# Side-chain replacements in a minibinder against a CopG domain protein

Our target was a ribbon-helix-helix CopG domain-containing protein from Streptomyces.

Target sequence: MRADDSTARPGRLVWMDTDLWKQQVKRRAEDDGLARARSRVLEALLTAYAEGSLDAPVPAGSTFGTAERGGCRVYLAESVCERAETRWKRQEQARRGGVPGFGLLCEVLLREYAEGRVELRITAAPAGSTGSTGNTGSMAA

Starting minibinder: SPPVSYISVPLTDKELAEAREVQLRRLREALSPEAYRRAAREVEAFFRRRGRGGYEFRLELRVV

Every structure and effect described here came from a computer prediction, and none was measured.

## E15Q, R26K and E56V

With E15Q, R26K and E56V set against the starting design, the predicted binding advantage went to the variant. On the binder's first helix, Gln15 traded a salt bridge with target Arg40 for a hydrogen bond to the backbone of target Arg36. Binder Lys26 kept the hydrogen bond to target Asp31's backbone but lost the salt bridge. On the binder's second strand, Val56 stayed paired with target Ala125 and added packing on Ala127. All three went forward together into the parent, our best design so far.

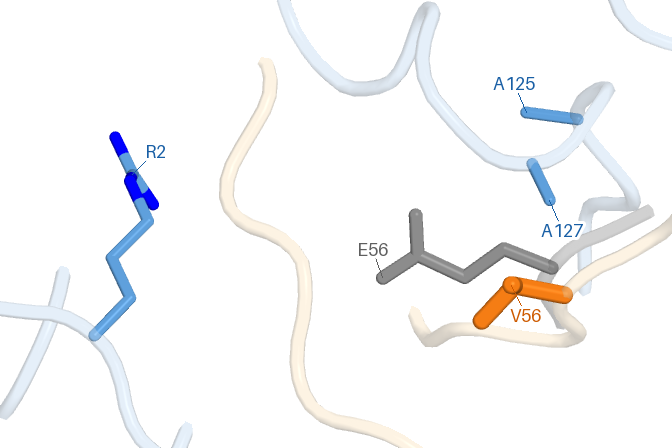
E56V beside target Ala125 and Ala127, with the old side chain gray, the new one orange and target residues blue. In every panel, a dashed line is a polar contact in that particular model; the description keeps to bonds found in a majority of the models.

## V9Q and R50I

For V9Q with R50I, the predicted binding outlook was strongly negative, and no reliable complex emerged. In the parent's loops, Val9 had rested against target Arg40, Glu43 and Ala44, while Arg50 formed a salt bridge with target Asp5. Either added polarity at the first site or lost charge at the second could have been responsible.

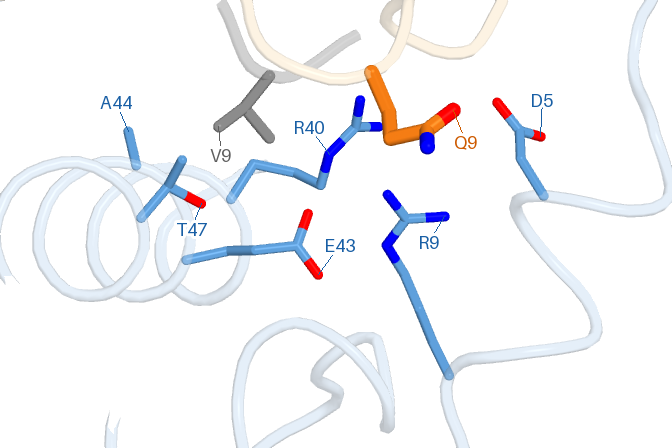
V9Q with target Arg40, Glu43 and Ala44.

## L59F and V63I

The computed effect of L59F with V63I was favorable for binding. On the binder's second strand, Leu59 had touched target Leu34 and Arg40; phenylalanine also reached Ala44, Leu120 and Ile122. Binder Ile63 settled against target Leu54, which valine had only grazed. Both larger side chains plausibly filled hydrophobic space better, although binder Leu61 lost some packing. The pair joined the parent.

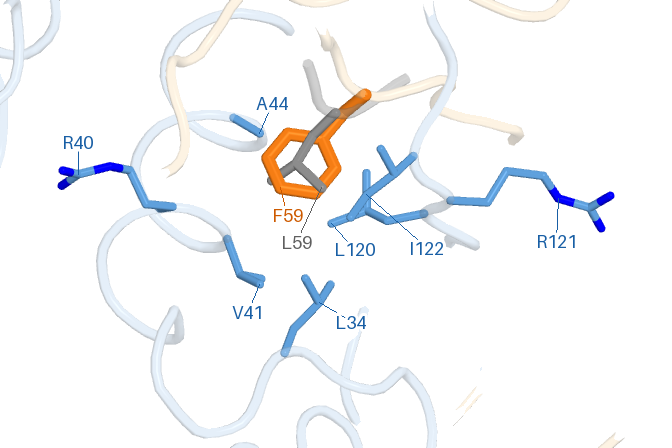
L59F among target Leu34, Arg40, Ala44, Leu120 and Ile122.

## L16F and V22T

For the L16F and V22T variant, expected binding was far weaker than the parent's, and the binder could not be placed with confidence. In the parent's first helix, Leu16 had met target Ile122 and Val22 had covered target Gly33. The ring may have been too bulky, or threonine's hydroxyl poorly suited to close packing.

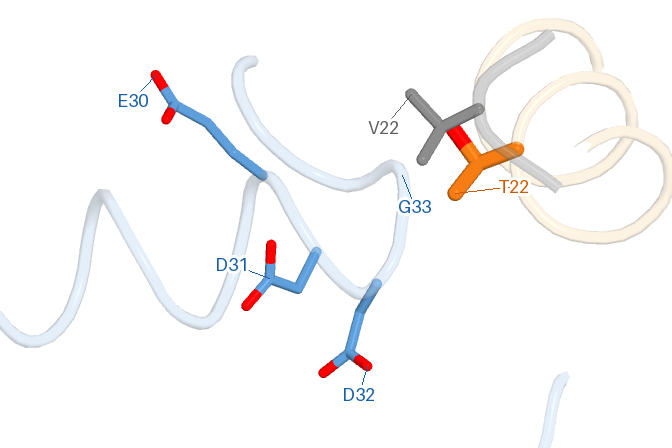
V22T near target Asp31, Asp32 and Gly33.

## E60F

Against this target, E60F was a large regression in predicted binding. Binder Phe60 retained the backbone pairing with target Arg121 and even added packing there, while binder Phe46 lost touch with target Ile122. Perhaps a negative charge suited the neighborhood of that arginine better than a ring did.

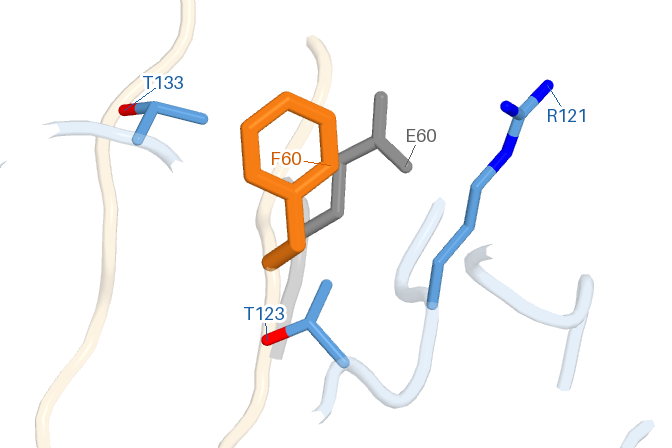
E60F beside target Arg121 and Thr123.

## V4L, I7E and F59L

Comparing V4L, I7E and F59L with the parent, the predicted advantage lay with the parent. Binder position 4 made no lasting contact either way. Ile7, on the binder's first strand, had covered target Ala44, Thr47 and Ala48; glutamate left both alanines and approached the like charge of target Glu51. Binder Leu59 gave up target Leu120 and Ile122. Either loss of hydrophobic contact, or the repulsion, could have mattered.

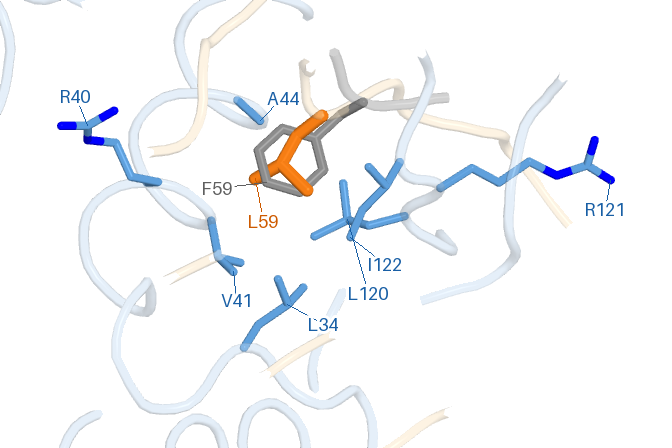
F59L among target Leu34, Ala44, Leu120 and Ile122.

## Q15E

The modelled binding outlook for Q15E alone was sharply negative. Binder Glu15 recovered its salt bridge with target Arg40 but lost the hydrogen bond to Arg36's backbone, and binder Glu18 lost contacts with target Gly33 and Ala35. This suggested that the fit along that target loop was worth more than the charge pair, so the parent's Gln15 appeared useful in its own right.

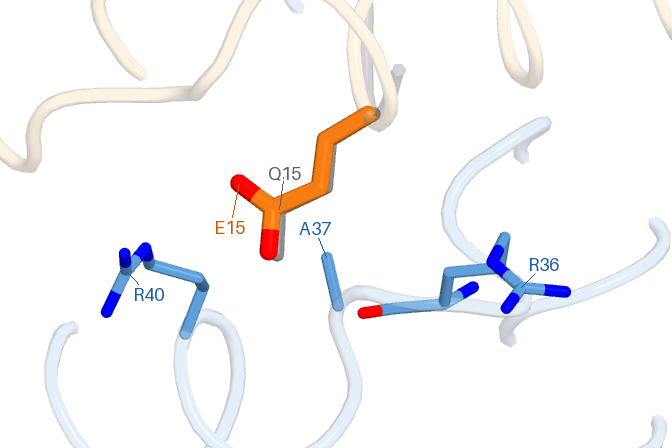
Q15E with target Arg36, Ala37 and Arg40.

## S8N

S8N had a favorable predicted effect on binding. Neither serine nor asparagine at this binder loop position held a consistent target contact, and binder Leu11 lost its packing against target Arg40. The contacts did not explain the gain. Asn8 was carried forward.

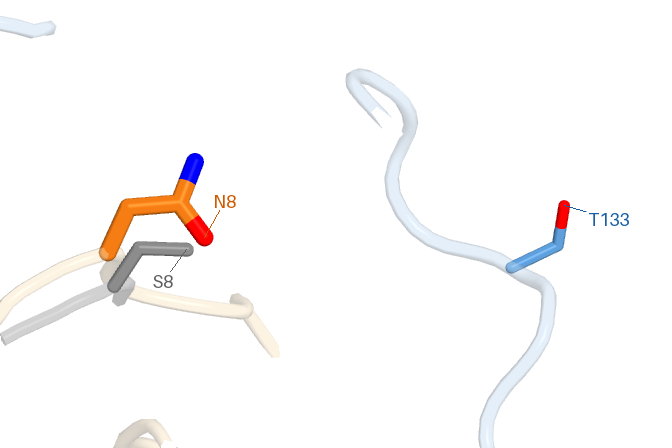
S8N with target Thr133.

## V9L, P10T and F57P

With V9L, P10T and F57P, binding was expected to be much weaker than the parent's, and no dependable pose was found. The parent's Val9 had leaned on the target helix, its Pro10 backbone had hydrogen-bonded to target Arg40, and its Phe57 had touched target Ile122 and Ala124. Proline lacks a backbone NH and could have disrupted the second strand, though the loop replacements were also suspects.

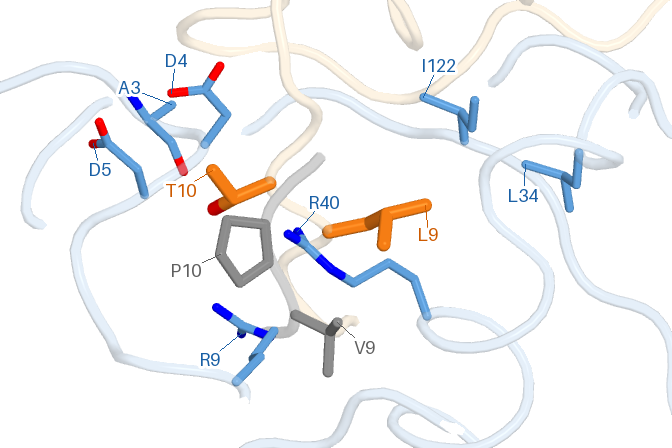
V9L and P10T laid onto the parent's pose, near target Ala3, Asp4 and Arg40.

## T12D, K14Y and R58T

Together, T12D, K14Y and R58T marked a steep decline in computed binding. Binder Asp12 had no stable partner, while Tyr14 hydrogen-bonded to target Arg36. Binder Arg58 had paired backbones with target Thr123; threonine lay against target Arg121 instead. The pose shifted, with the binder's first strand now pairing with target Arg117 and Glu119, so altered strand alignment may have been the cost.

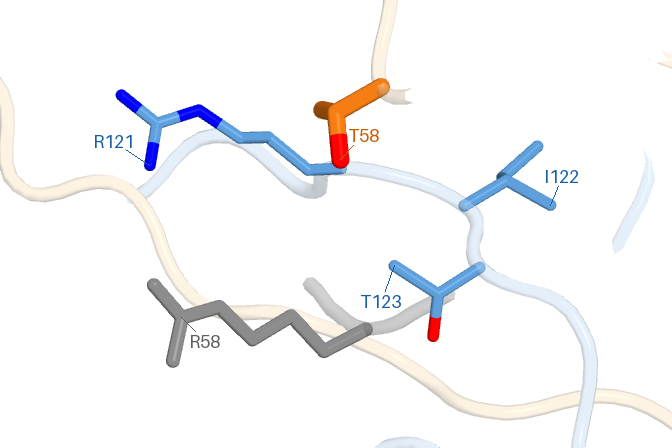
R58T near target Arg121, Ile122 and Thr123, with the old binder laid onto the new pose.

## I7T, V9F and R62W

When I7T, V9F and R62W faced the parent, the parent held a wide predicted advantage. The variant's placement was uncertain. Binder Ile7 and Val9 had both met the target helix around Ala44, where polarity or bulk might fit poorly. Binder Arg62 had paired with target Glu119, and tryptophan removed a complementary charge. These possibilities could not be separated.

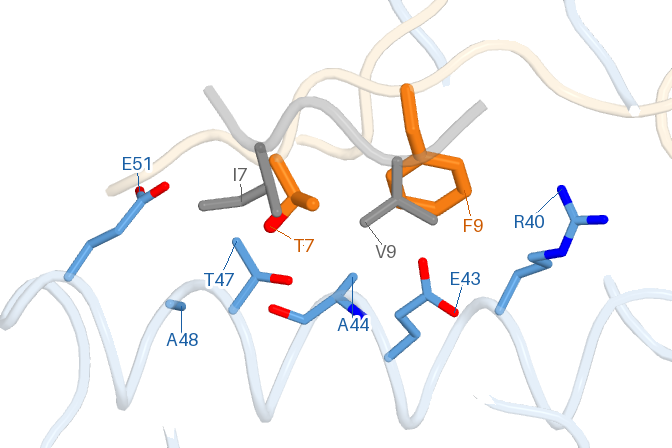
V9F and I7T laid onto the parent's pose, beside target Glu43, Ala44, Thr47 and Ala48.

## F46A

For F46A, the computed binding outlook was negative. From the binder's second helix, Phe46 had spanned target Ile122, Thr123, Ala124, Gly137 and Met139. Alanine merely brushed Ala124, and binder Val43 also lost target Met139. A methyl group was probably too small to cover this patch.

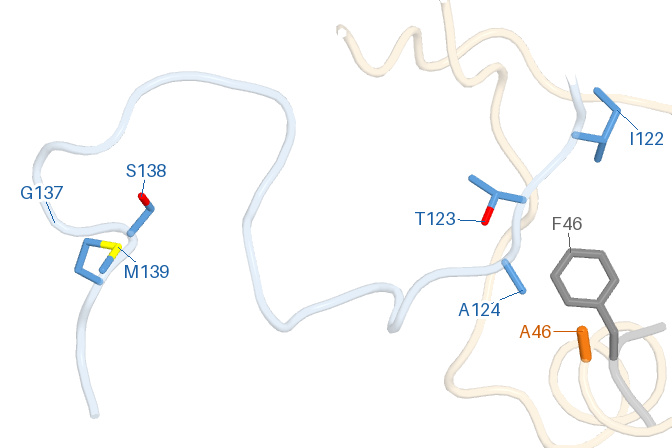
F46A with target Ile122, Ala124, Gly137 and Met139.

## V56R and E60K

The predicted effect of V56R with E60K was highly unfavorable for binding. The binder adopted a different pose, losing the backbone pairing of these positions with target Ala125 and Arg121. Binder Arg56 now sat beside target Arg121, and binder Lys60 had no regular partner. Added positive charge may have made this strand a poor match for that arginine.

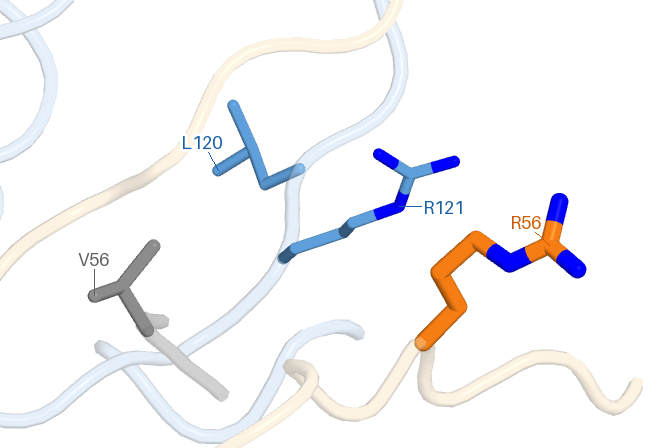
V56R near target Leu120 and Arg121, with the old binder laid onto the new pose.

## L11H and V22S

For L11H with V22S, expected binding fell far below the parent's, without a convincing docked arrangement. Binder Leu11 had contacted target Ile122, and binder Val22 target Gly33. Both replacements put polar groups at nonpolar contacts, a plausible cause, though neither was tested alone.

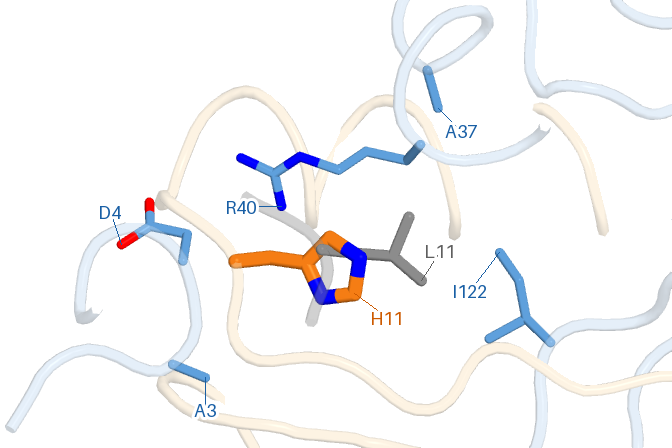
L11H laid onto the parent's pose, near target Ala37, Arg40 and Ile122.

## K26R and F46A

K26R with F46A was a major regression from the parent in modelled binding. Binder Ala46 again left the ring's patch mostly uncovered. Binder Arg26 kept the hydrogen bond to target Asp31's backbone, but its salt bridge moved to Asp32. Since F46A alone had cost less, arginine may have added to the penalty.

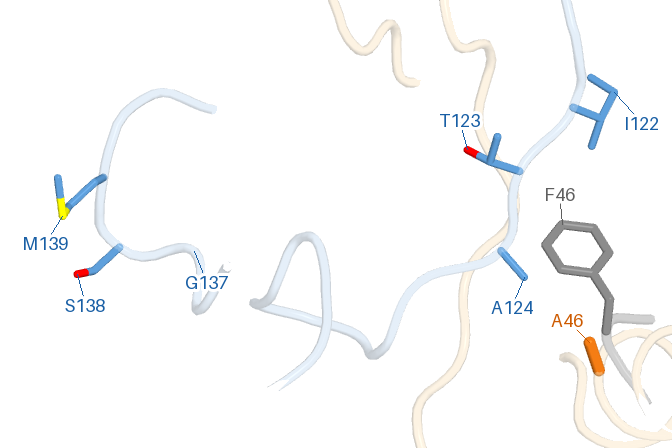
F46A beside target Thr123, Ala124 and Met139.

## F59Y

Between F59Y and the parent, predicted binding heavily favored the parent. Binder Tyr59 touched the same target residues, Leu34, Arg40, Ala44 and Leu120, while binder Leu16 lost target Ile122. The contacts explained little, but burying a hydroxyl in this largely hydrophobic site could have been costly.

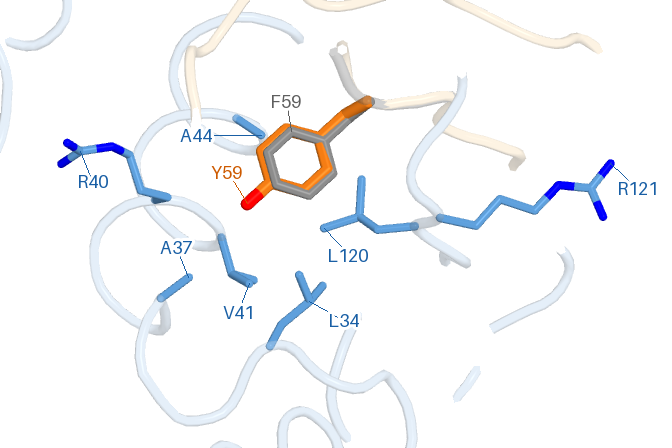
F59Y among target Leu34, Arg40, Ala44 and Leu120.

## Q15R and I63T

The predicted binding outlook for Q15R with I63T was very poor, and no trustworthy pose resulted. Arginine at binder position 15 would have brought positive charge toward target Arg36 and Arg40. Threonine at binder position 63 would have offered target Leu54 less hydrophobic surface. Either could have contributed.

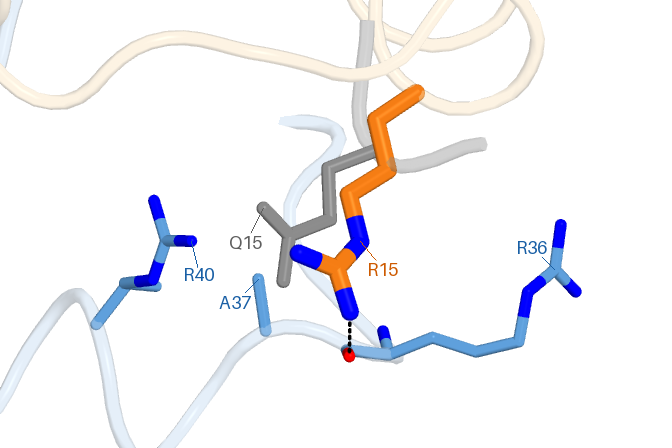
Q15R with target Arg36, Ala37 and Arg40.

## E60S

The computed effect of E60S was strongly unfavorable for binding. Binder Glu60 had paired backbones with target Arg121, touched Thr123 and hydrogen-bonded to Ser138. Serine kept none of these, and the binder sat differently. Taken with the phenylalanine and lysine variants, this pointed to a preference for glutamate's charge and reach.

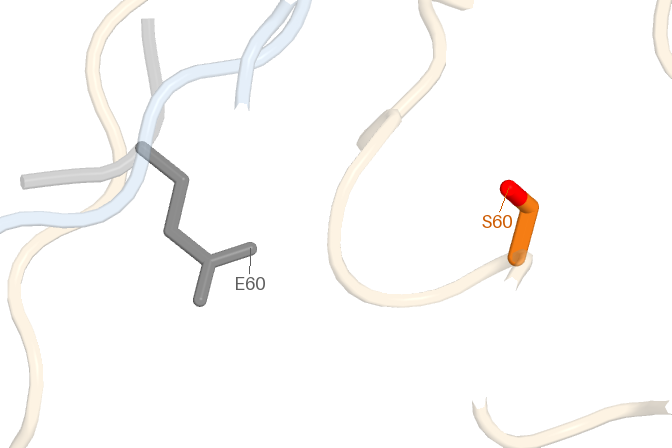
E60S, with the old binder laid onto the new pose and no target residue close enough to draw.

## R49L

For the R49L variant, expected binding was about on par with the parent's. On the binder's second helix, Leu49 rested against target Thr136, which arginine had only skimmed. Other contacts came and went, including the loss of binder Tyr55's packing on target Ala124, and may have balanced out. The parent kept Arg49.

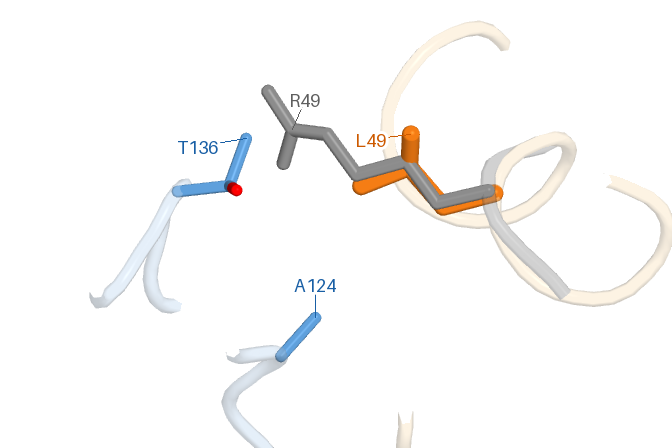
R49L near target Ala124 and Thr136.

## The final design and what the target favored

The best design carried S8N, E15Q, R26K, E56V, L59F and V63I. It had a confidently modelled interface and was predicted to bind far better than the start.

Final sequence: SPPVSYINVPLTDKQLAEAREVQLRKLREALSPEAYRRAAREVEAFFRRRGRGGYVFRFELRIV

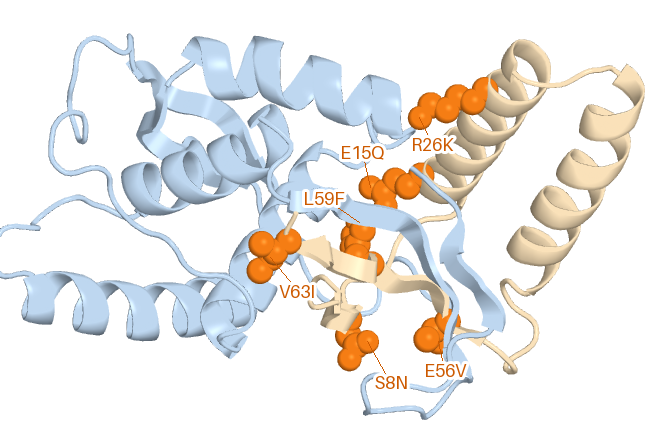
The whole final complex, with the target pale blue, the binder pale orange and side chains that differ from the start as orange spheres.

The predictions favored a binder whose second strand paired along target Arg117 to Ala127, supported by hydrophobic packing. Single replacements gave the clearest preferences in the binder: a large ring at Phe46, a ring without a hydroxyl at Phe59, acidic Glu60 near target Arg121, and neutral Gln15 beside target Arg36. Binder Asn8 also helped, for no evident reason.

Combined replacements suggested, less firmly, keeping aliphatic side chains at binder Ile7 and Val9 against the target helix, Leu11 and Leu16 against target Ile122, Val22 against target Gly33, and Ile63 against target Leu54. The predictions discouraged polar or oversized groups at those contacts, proline in the pairing strand, and like charges near the target's arginines or Glu51. An extra contact or salt bridge did not by itself secure better predicted binding.